# Substitutions in a minibinder against an aspartate dehydrogenase domain-containing protein

A tryptophan at the very start of the target chain offers a binder a broad aromatic surface, alongside a β-strand available for backbone pairing. The target is a eukaryotic aspartate dehydrogenase domain-containing protein, and the binder is a 66-residue minibinder. All structures and outcomes here come from computation, not measurement.

Target sequence: MWGVHDIHSMAKRGSLTGLALTMKFHPDSLKLVGELERKLMEVKEKEGEQVLYEGPLRPLCSLAPNNVNTMACAALAGFTVGFDKTQATLISNKMLHAHIVEIVVYGPDKGDLGRFSVTTQRVNPSAPGAVTGQATFMSFLNSMLEAGGKTNGFHFC

Starting binder: SNLERTIVRFDDGATFYFTIDREGKKVVPDPLDVAPDHPKYALDMKRLEAILQDAREDGYEIIYIN

Folding the sequences together gives this model.
């Protein structure tokens, strides 16, 4: 089914046309650098979802080093889209008591059935300030790779 | 739990919801929102069957809720 394993299979078949990764955290659970650290300090006390980053995945990897493994697993699973064309969104929300990862997979036009996208969201309950959610997300992504694994040697995480 | 909520959207706004057990290789589709006499029923049934066939090819069992 269209999880991370399906992403890799779609990439191999040439049917993967796009990939988007959204990560949402309580501001106290984020460790950011450079311009994102400054932006986080500006918005951390504001209500609701605060978009810290929206753009290609690769620049976000250097600005959010504690989240690189999650980003790398997605980009390597969808290798035909990769780090430069995978779209990334990082969101701060002070009302969150969970870490959220959402993946959107864009497939090809299916002719008379139309063009489609698949969204999968994982919610990992977590107290504000908790830093352990990455291991849970890595286990989630890795199990998706292994469950679909008729492919030798792809252990990205 | 190992259950995930998955949403398939088409460009015309048609939306299909699934609950997926990746370890158990089971998928549970939500019922279609459209009635059999709705103009889009035939198209949405074809879409659903195409989605479920892809799941079967990936080794999933389809579980229907009564």
């Amino acid at each position: 089914m269209w999880g991370v394993h399906d992403i890799h299979s779609m990439a191999k078949r040439g049917s993967l046309t796009g990939l988007a990764l959204t990560m949402k955290f309580h501001p106290d659970s984020l460790k950011l650098v450079g311009e994102l650290e400054r932006k986080l300090m500006e918005v951390k006390e504001k209500e609701g979802e605060q978009v810290l980053y929206e753009g290609p995945l690769r620049p976000l990897c250097s600005l959010a080093p504690n989240n690189v493994n999650t980003m790398a697993c997605a980009a390597l699973a969808g290798f035909t889209v990769g780090f430069d064309k995978t779209q990334a969104t990082l969101i701060s929300n002070k009302m969150l008591h969970a870490h959220i990862v959402e993946i959107v997979v864009y497939g090809p036009d299916k002719g008379d059935l139309g063009r489609f996208s698949v969204t999968t969201q994982r919610v990992n309950p977590s107290a504000p300030g908790a830093v352990t959610g990455q291991a849970t997300f890595m286990s989630f992504l890795n199990s998706m790779l292994e469950a679909g694994g008729k492919t030798n040697g792809f252990h990205f995480c | 739990s190992n259950l995930e909520r998955t949403i398939v959207r088409f460009d015309d706004g048609a939306t299909f919801y699934f609950t997926i057990d990746r370890e158990g290789k089971k998928v549970v589709p939500d019922p279609l929102d459209v009635a059999p006499d709705h103009p889009k029923y035939a198209l949405d049934m074809k879409r659903l069957e195409a989605i479920l066939q892809d799941a079967r090819e990936d080794g999933y069992e389809i579980i229907y809720i009564n």

The binder's first strand pairs with the target's, I7, R9 and D11 making backbone hydrogen bonds to target T119, S117 and R115. Binder V8 and F10 rest on target F116, while the binder's helix covers target L113 and the tryptophan, W2. Every substitution is in the binder, and each mutant is compared with the reference, the best design so far.

## 1. D11E, F18H, K25E

These substitutions are predicted to weaken binding greatly. D11, just past the first strand, holds target R115 in the reference, whereas F18 and K25, on the other strands, hardly engage the target. The mutant has no reliable modelled pose, so contacts cannot explain the loss.

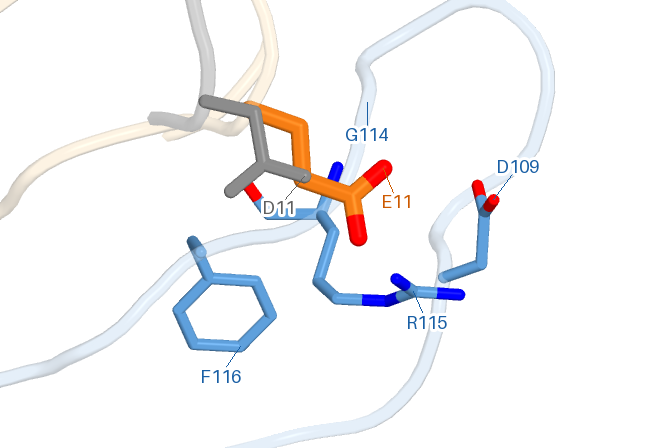
D11E overlaid on the reference pose near target G114, R115 and F116, with the old side chain gray, the new one orange and target residues blue. Throughout, dashed lines are the polar contacts of just the one model drawn; the text goes by what most predictions agree on, which may be fewer bonds.

## 2. I7R, F10Y, F18W

Here the substitutions lower predicted binding sharply. Tyrosine adds a polar hydroxyl where F10 meets target L113, G114 and F116, arginine replaces the strand-pairing I7, and position 18 grows bulkier. Again the binder cannot be placed confidently, leaving the cause open.

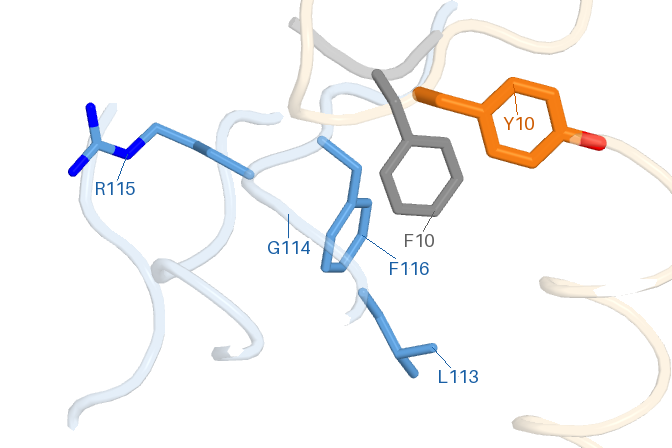
F10Y overlaid on the reference pose beside target L113, G114, R115 and F116.

## 3. F10W, K46R

Introduced into the binder, this pair gives a much improved predicted affinity. W10 keeps the phenylalanine's partners and also reaches target K110 and R115. On the helix, K46 only grazes target L113, but R46 packs against it and forms a salt bridge with target D112. The larger ring and the new charge pair plausibly both help, though their effects are not separated.

The pose shifts, and binder I7 loses its backbone bond to target T119. Both substitutions carry forward into the new reference.

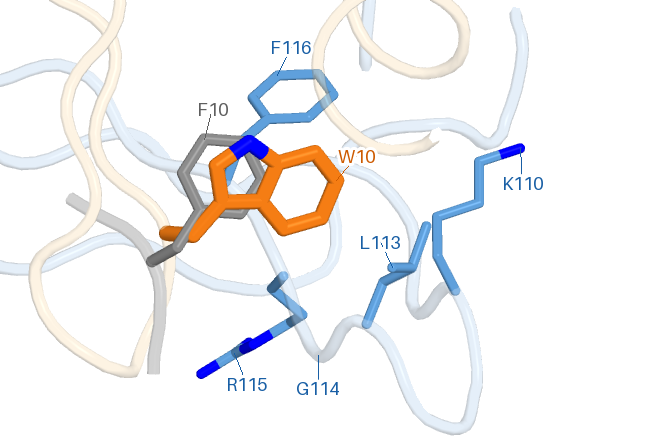
F10W among target K110, L113, G114, R115 and F116.

## 4. R22T, D54K

It seems that this pair is highly unfavorable to predicted binding. In the reference, loop residue R22 bonds to target M1, H5 and D6. Helix residue D54 hydrogen-bonds to target W2 and S15 and forms a salt bridge with target R13. In the mutant's shifted pose, T22 has no steady contact and K54 merely brushes target M1. Losing the aspartate's polar network is one plausible cause.

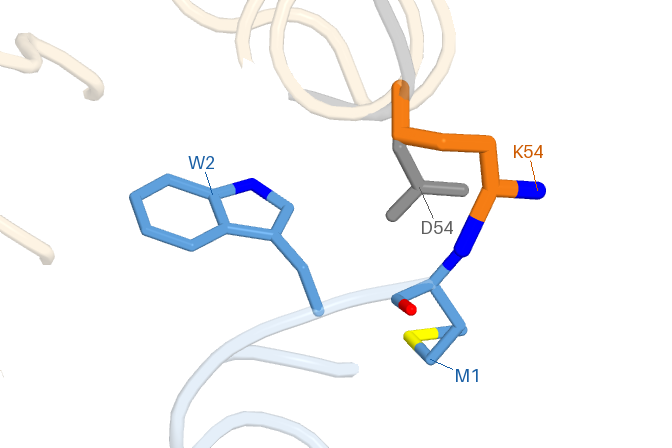
D54K near target M1 and W2, with the old binder overlaid on the new pose.

## 5. R9Q, D11E, D54P

With these substitutions, the binder is expected to grip the target far worse. Q9 and E11 preserve their predecessors' contacts along the target strand, but P54 keeps none of the aspartate's. This points to position 54, where proline may also distort the helix.

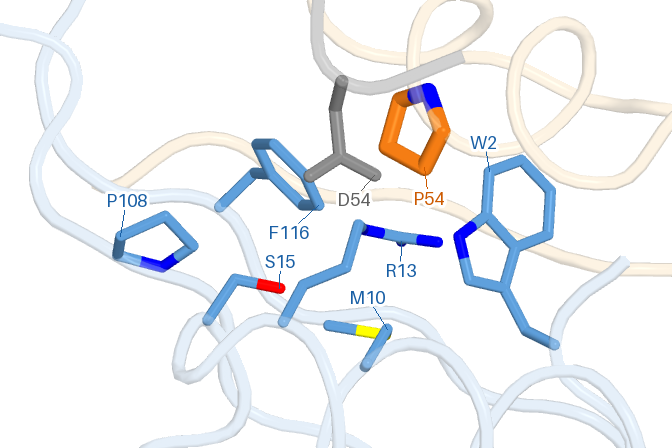
D54P with target W2, M10, R13, S15 and F116.

## 6. W10L, R22K, I51F

Given these substitutions, the model would expect greatly diminished binding. Leucine offers less surface than W10, lysine has fewer hydrogen-bond donors than R22, and phenylalanine may crowd the space where I51 meets target W2 and F116. No dependable pose emerges to distinguish these possibilities.

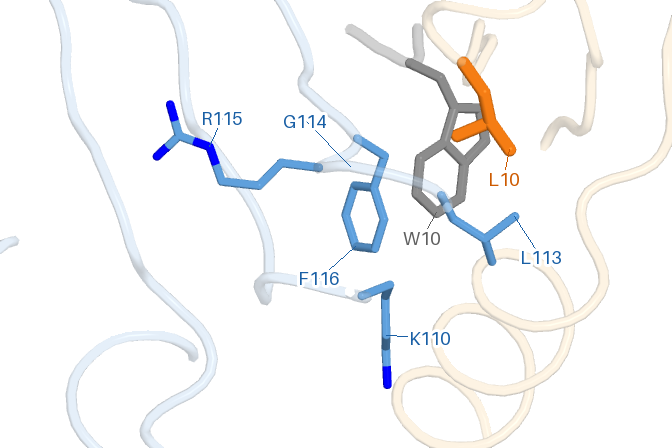
W10L overlaid on the reference pose beside target K110, L113 and F116.

## 7. D54N, Y60F

This pair weakens predicted binding severely. Asparagine keeps the shape of D54 but lacks the charge that pairs with target R13. Phenylalanine removes the hydroxyl from Y60, a loop residue resting on target M1. The charge may matter, but the mutant's placement is too uncertain to tell.

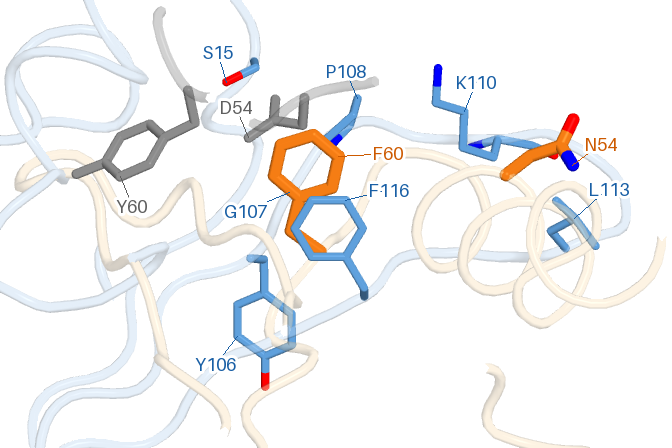
D54N and Y60F overlaid on the reference pose, with target S15, K110, L113 and F116.

## 8. I7F, D11N

Here the pair lowers predicted binding steeply. I7 only skims target S117 and V118 in the reference, while D11 bonds to the backbone of target R115. The mutant enlarges the former and neutralizes the latter, but yields no trustworthy pose to show which matters.

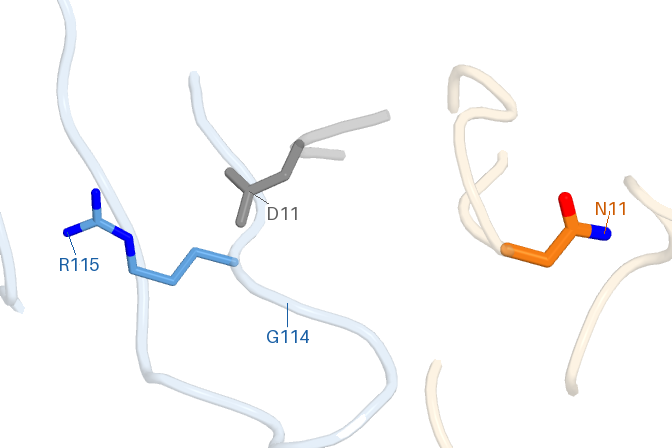
D11N overlaid on the reference pose beside target G114 and R115.

## 9. L43I, D54T

Introduced into the helix, these substitutions compromise predicted affinity, though less drastically. I43 packs against target L113, which L43 only grazes. T54 touches target M10 and F116 but gives up the bonds to target W2, R13 and S15. The new packing apparently cannot replace those polar interactions.

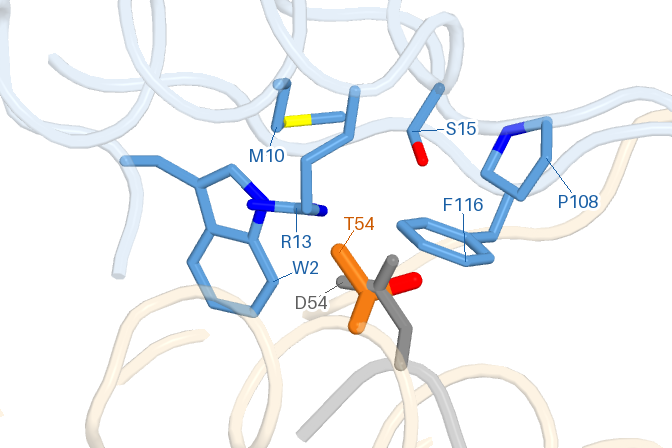
D54T with target W2, M10, R13, S15 and F116.

## 10. W10D, I51Y

It seems that this pair is very unfavorable to modelled binding. D10 scarcely reaches target F116, and Y51 keeps target W2 but loses F116. The pose shifts, and binder D11 releases target R115. A small, charged side chain is probably a poor match for the largely nonpolar patch that tryptophan covers.

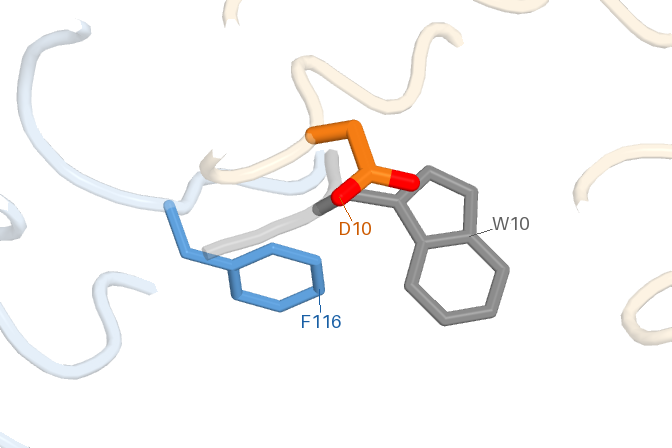
W10D near target F116, with the old binder overlaid on the new pose.

## 11. R9M, D54Y

With this pair, the binder's predicted grip is much worse. M9 retains the backbone bond to target S117, which needs no particular side chain. Y54 packs on target F116 but loses the aspartate's polar bonds, and binder V8 and F18 leave target W2. Bulk appears to be no substitute for the carboxylate.

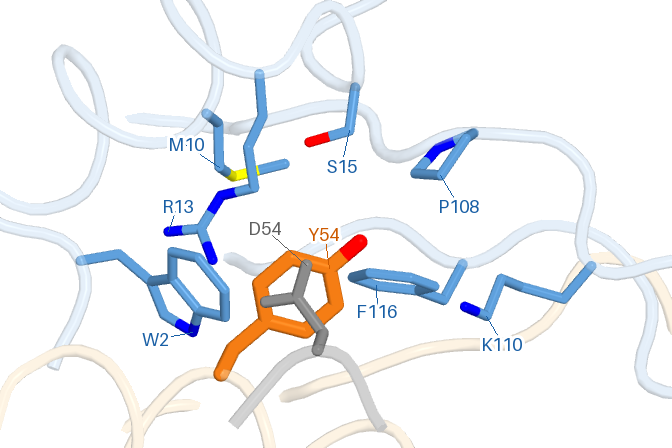
D54Y with target W2, R13, S15, K110 and F116.

## 12. R9A, R22W, E57W

Given these substitutions, the model would expect diminished binding. A9 still pairs with target S117, and W22 trades the arginine's polar bonds for packing on target M1 and W2. On the helix, W57 loses the salt bridge from E57 to target R13, while binder D54 switches from R13 to target K110. The lost polar contacts may outweigh the aromatic packing.

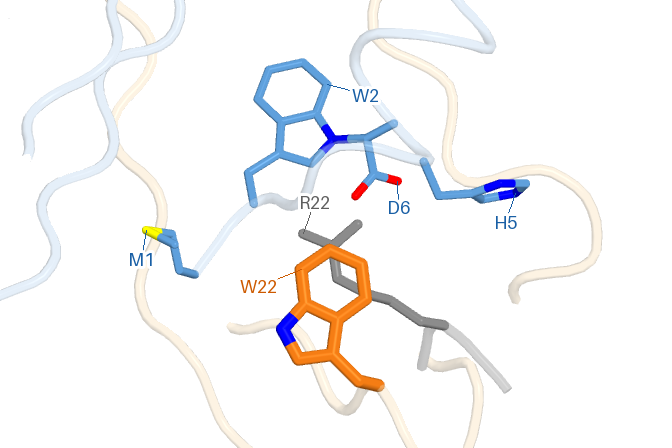
R22W with target M1, W2, H5 and D6.

## 13. V8I, D11K, D54L

These substitutions are predicted to weaken binding greatly. Isoleucine adds bulk where V8 meets target W2, F116 and V118. Lysine brings positive charge near target R115, and leucine cannot make the polar bonds of D54. Without a credible pose, each remains only a suspect.

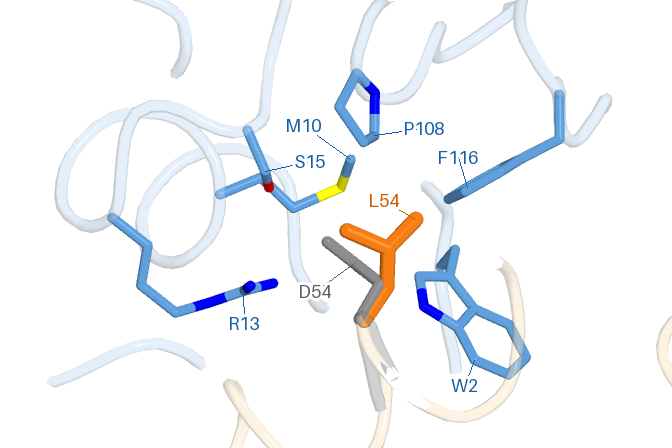
D54L overlaid on the reference pose near target W2, R13, S15 and F116.

## 14. R46K, D54Q, D58E

Here the helix substitutions lower predicted binding sharply. K46 loses the salt bridge to target D112. Q54 and E58 both abandon target R13, settling against target F156 and M1, respectively, as the pose shifts. Even conservative exchanges can evidently disrupt charge pairs, although no single one can be blamed.

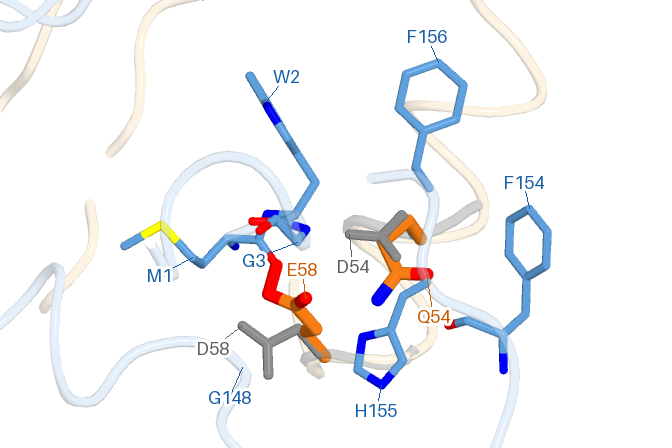
D54Q and D58E with target M1, W2 and F156, the old binder overlaid on the new pose.

## 15. R9L, R47Q, E57D

Introduced together, these substitutions leave predicted affinity badly compromised. In the reference, R9 pairs with target S117, R47 brushes target L113 from the helix, and E57 forms a salt bridge with target R13. Aspartate might fall short of that partner, but no reliable pose is available to explain the result.

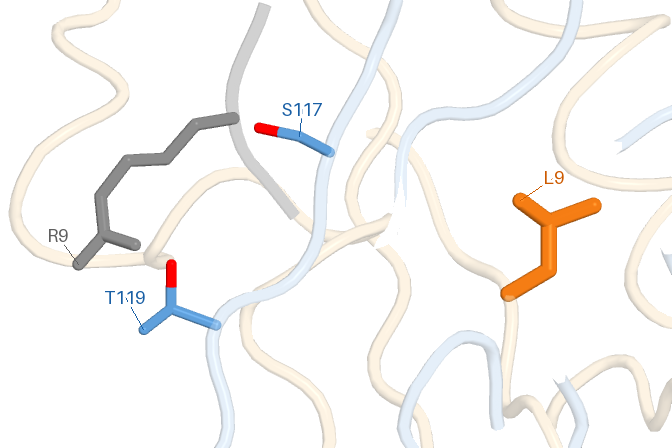
R9L overlaid on the reference pose beside target S117 and T119.

## 16. T6K, T15V, R22T

It seems that this combination is favorable to predicted binding. T6 makes only glancing contacts in the reference, whereas K6 packs against target W2 and T120 and hydrogen-bonds to T120. Lysine suits such a spot, with a long nonpolar stem and a polar tip. Position 15, on the second strand, stays off the interface, and T22 gives up the arginine's contacts.

The pose shifts, and binder E4 gains a salt bridge with target R122. K6 is the likeliest contributor, though it is not tested alone. All three substitutions enter the new reference. R22T also occurs in mutant 4, which casts more suspicion on D54K there.

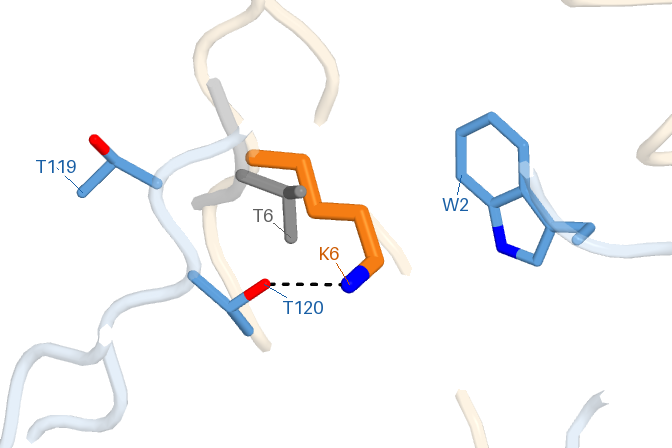
T6K with target W2, T119 and T120, the old binder overlaid on the new pose.

## 17. K6L, I7V

With this pair, the binder is expected to grip the target far worse. V7 keeps the backbone bond to target T119. L6 packs on target V118 and T120 but loses both the hydrogen bond and the contact with target W2. The pose shifts, and binder E4 leaves target T120, R122 and F140, suggesting that lysine helps secure this end of the strand.

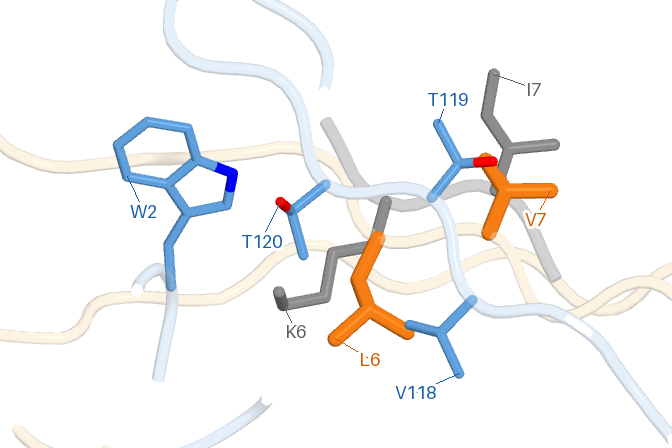
K6L and I7V with target W2, V118, T119 and T120.

## What this target wants from a binder

The best design is mutant 16, carrying T6K, F10W, T15V, R22T and K46R. It has a confidently modelled interface and is predicted to bind far better than the starting binder.

Final binder: SNLERKIVRWDDGAVFYFTIDTEGKKVVPDPLDVAPDHPKYALDMRRLEAILQDAREDGYEIIYIN

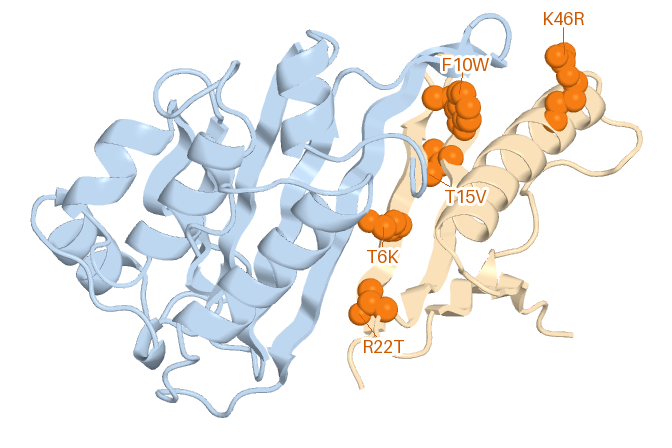
The final complex, with the target pale blue, the binder pale orange and side chains that differ from the start as orange spheres.

The predictions favor a binder strand whose positions 5, 7, 9 and 11 pair with the backbone of target Q121, T119, S117 and R115. Along it, they favor tryptophan at 10 over target L113 to F116, valine at 8 against F116, lysine at 6 between target W2 and T120, and glutamate at 4 beside target R122. Nonpolar binder residues F18, I20, V27, I51 and A55 surround target W2.

On the helix, the predictions favor arginine at 46 for target D112 and aspartate at 54, which pairs with target K110 in the final pose. They argue against shrinking W10, making position 6 purely nonpolar, or replacing D11 or D54. Every mutant with such a change fares worse, although each carries other substitutions too, so these preferences remain inferences.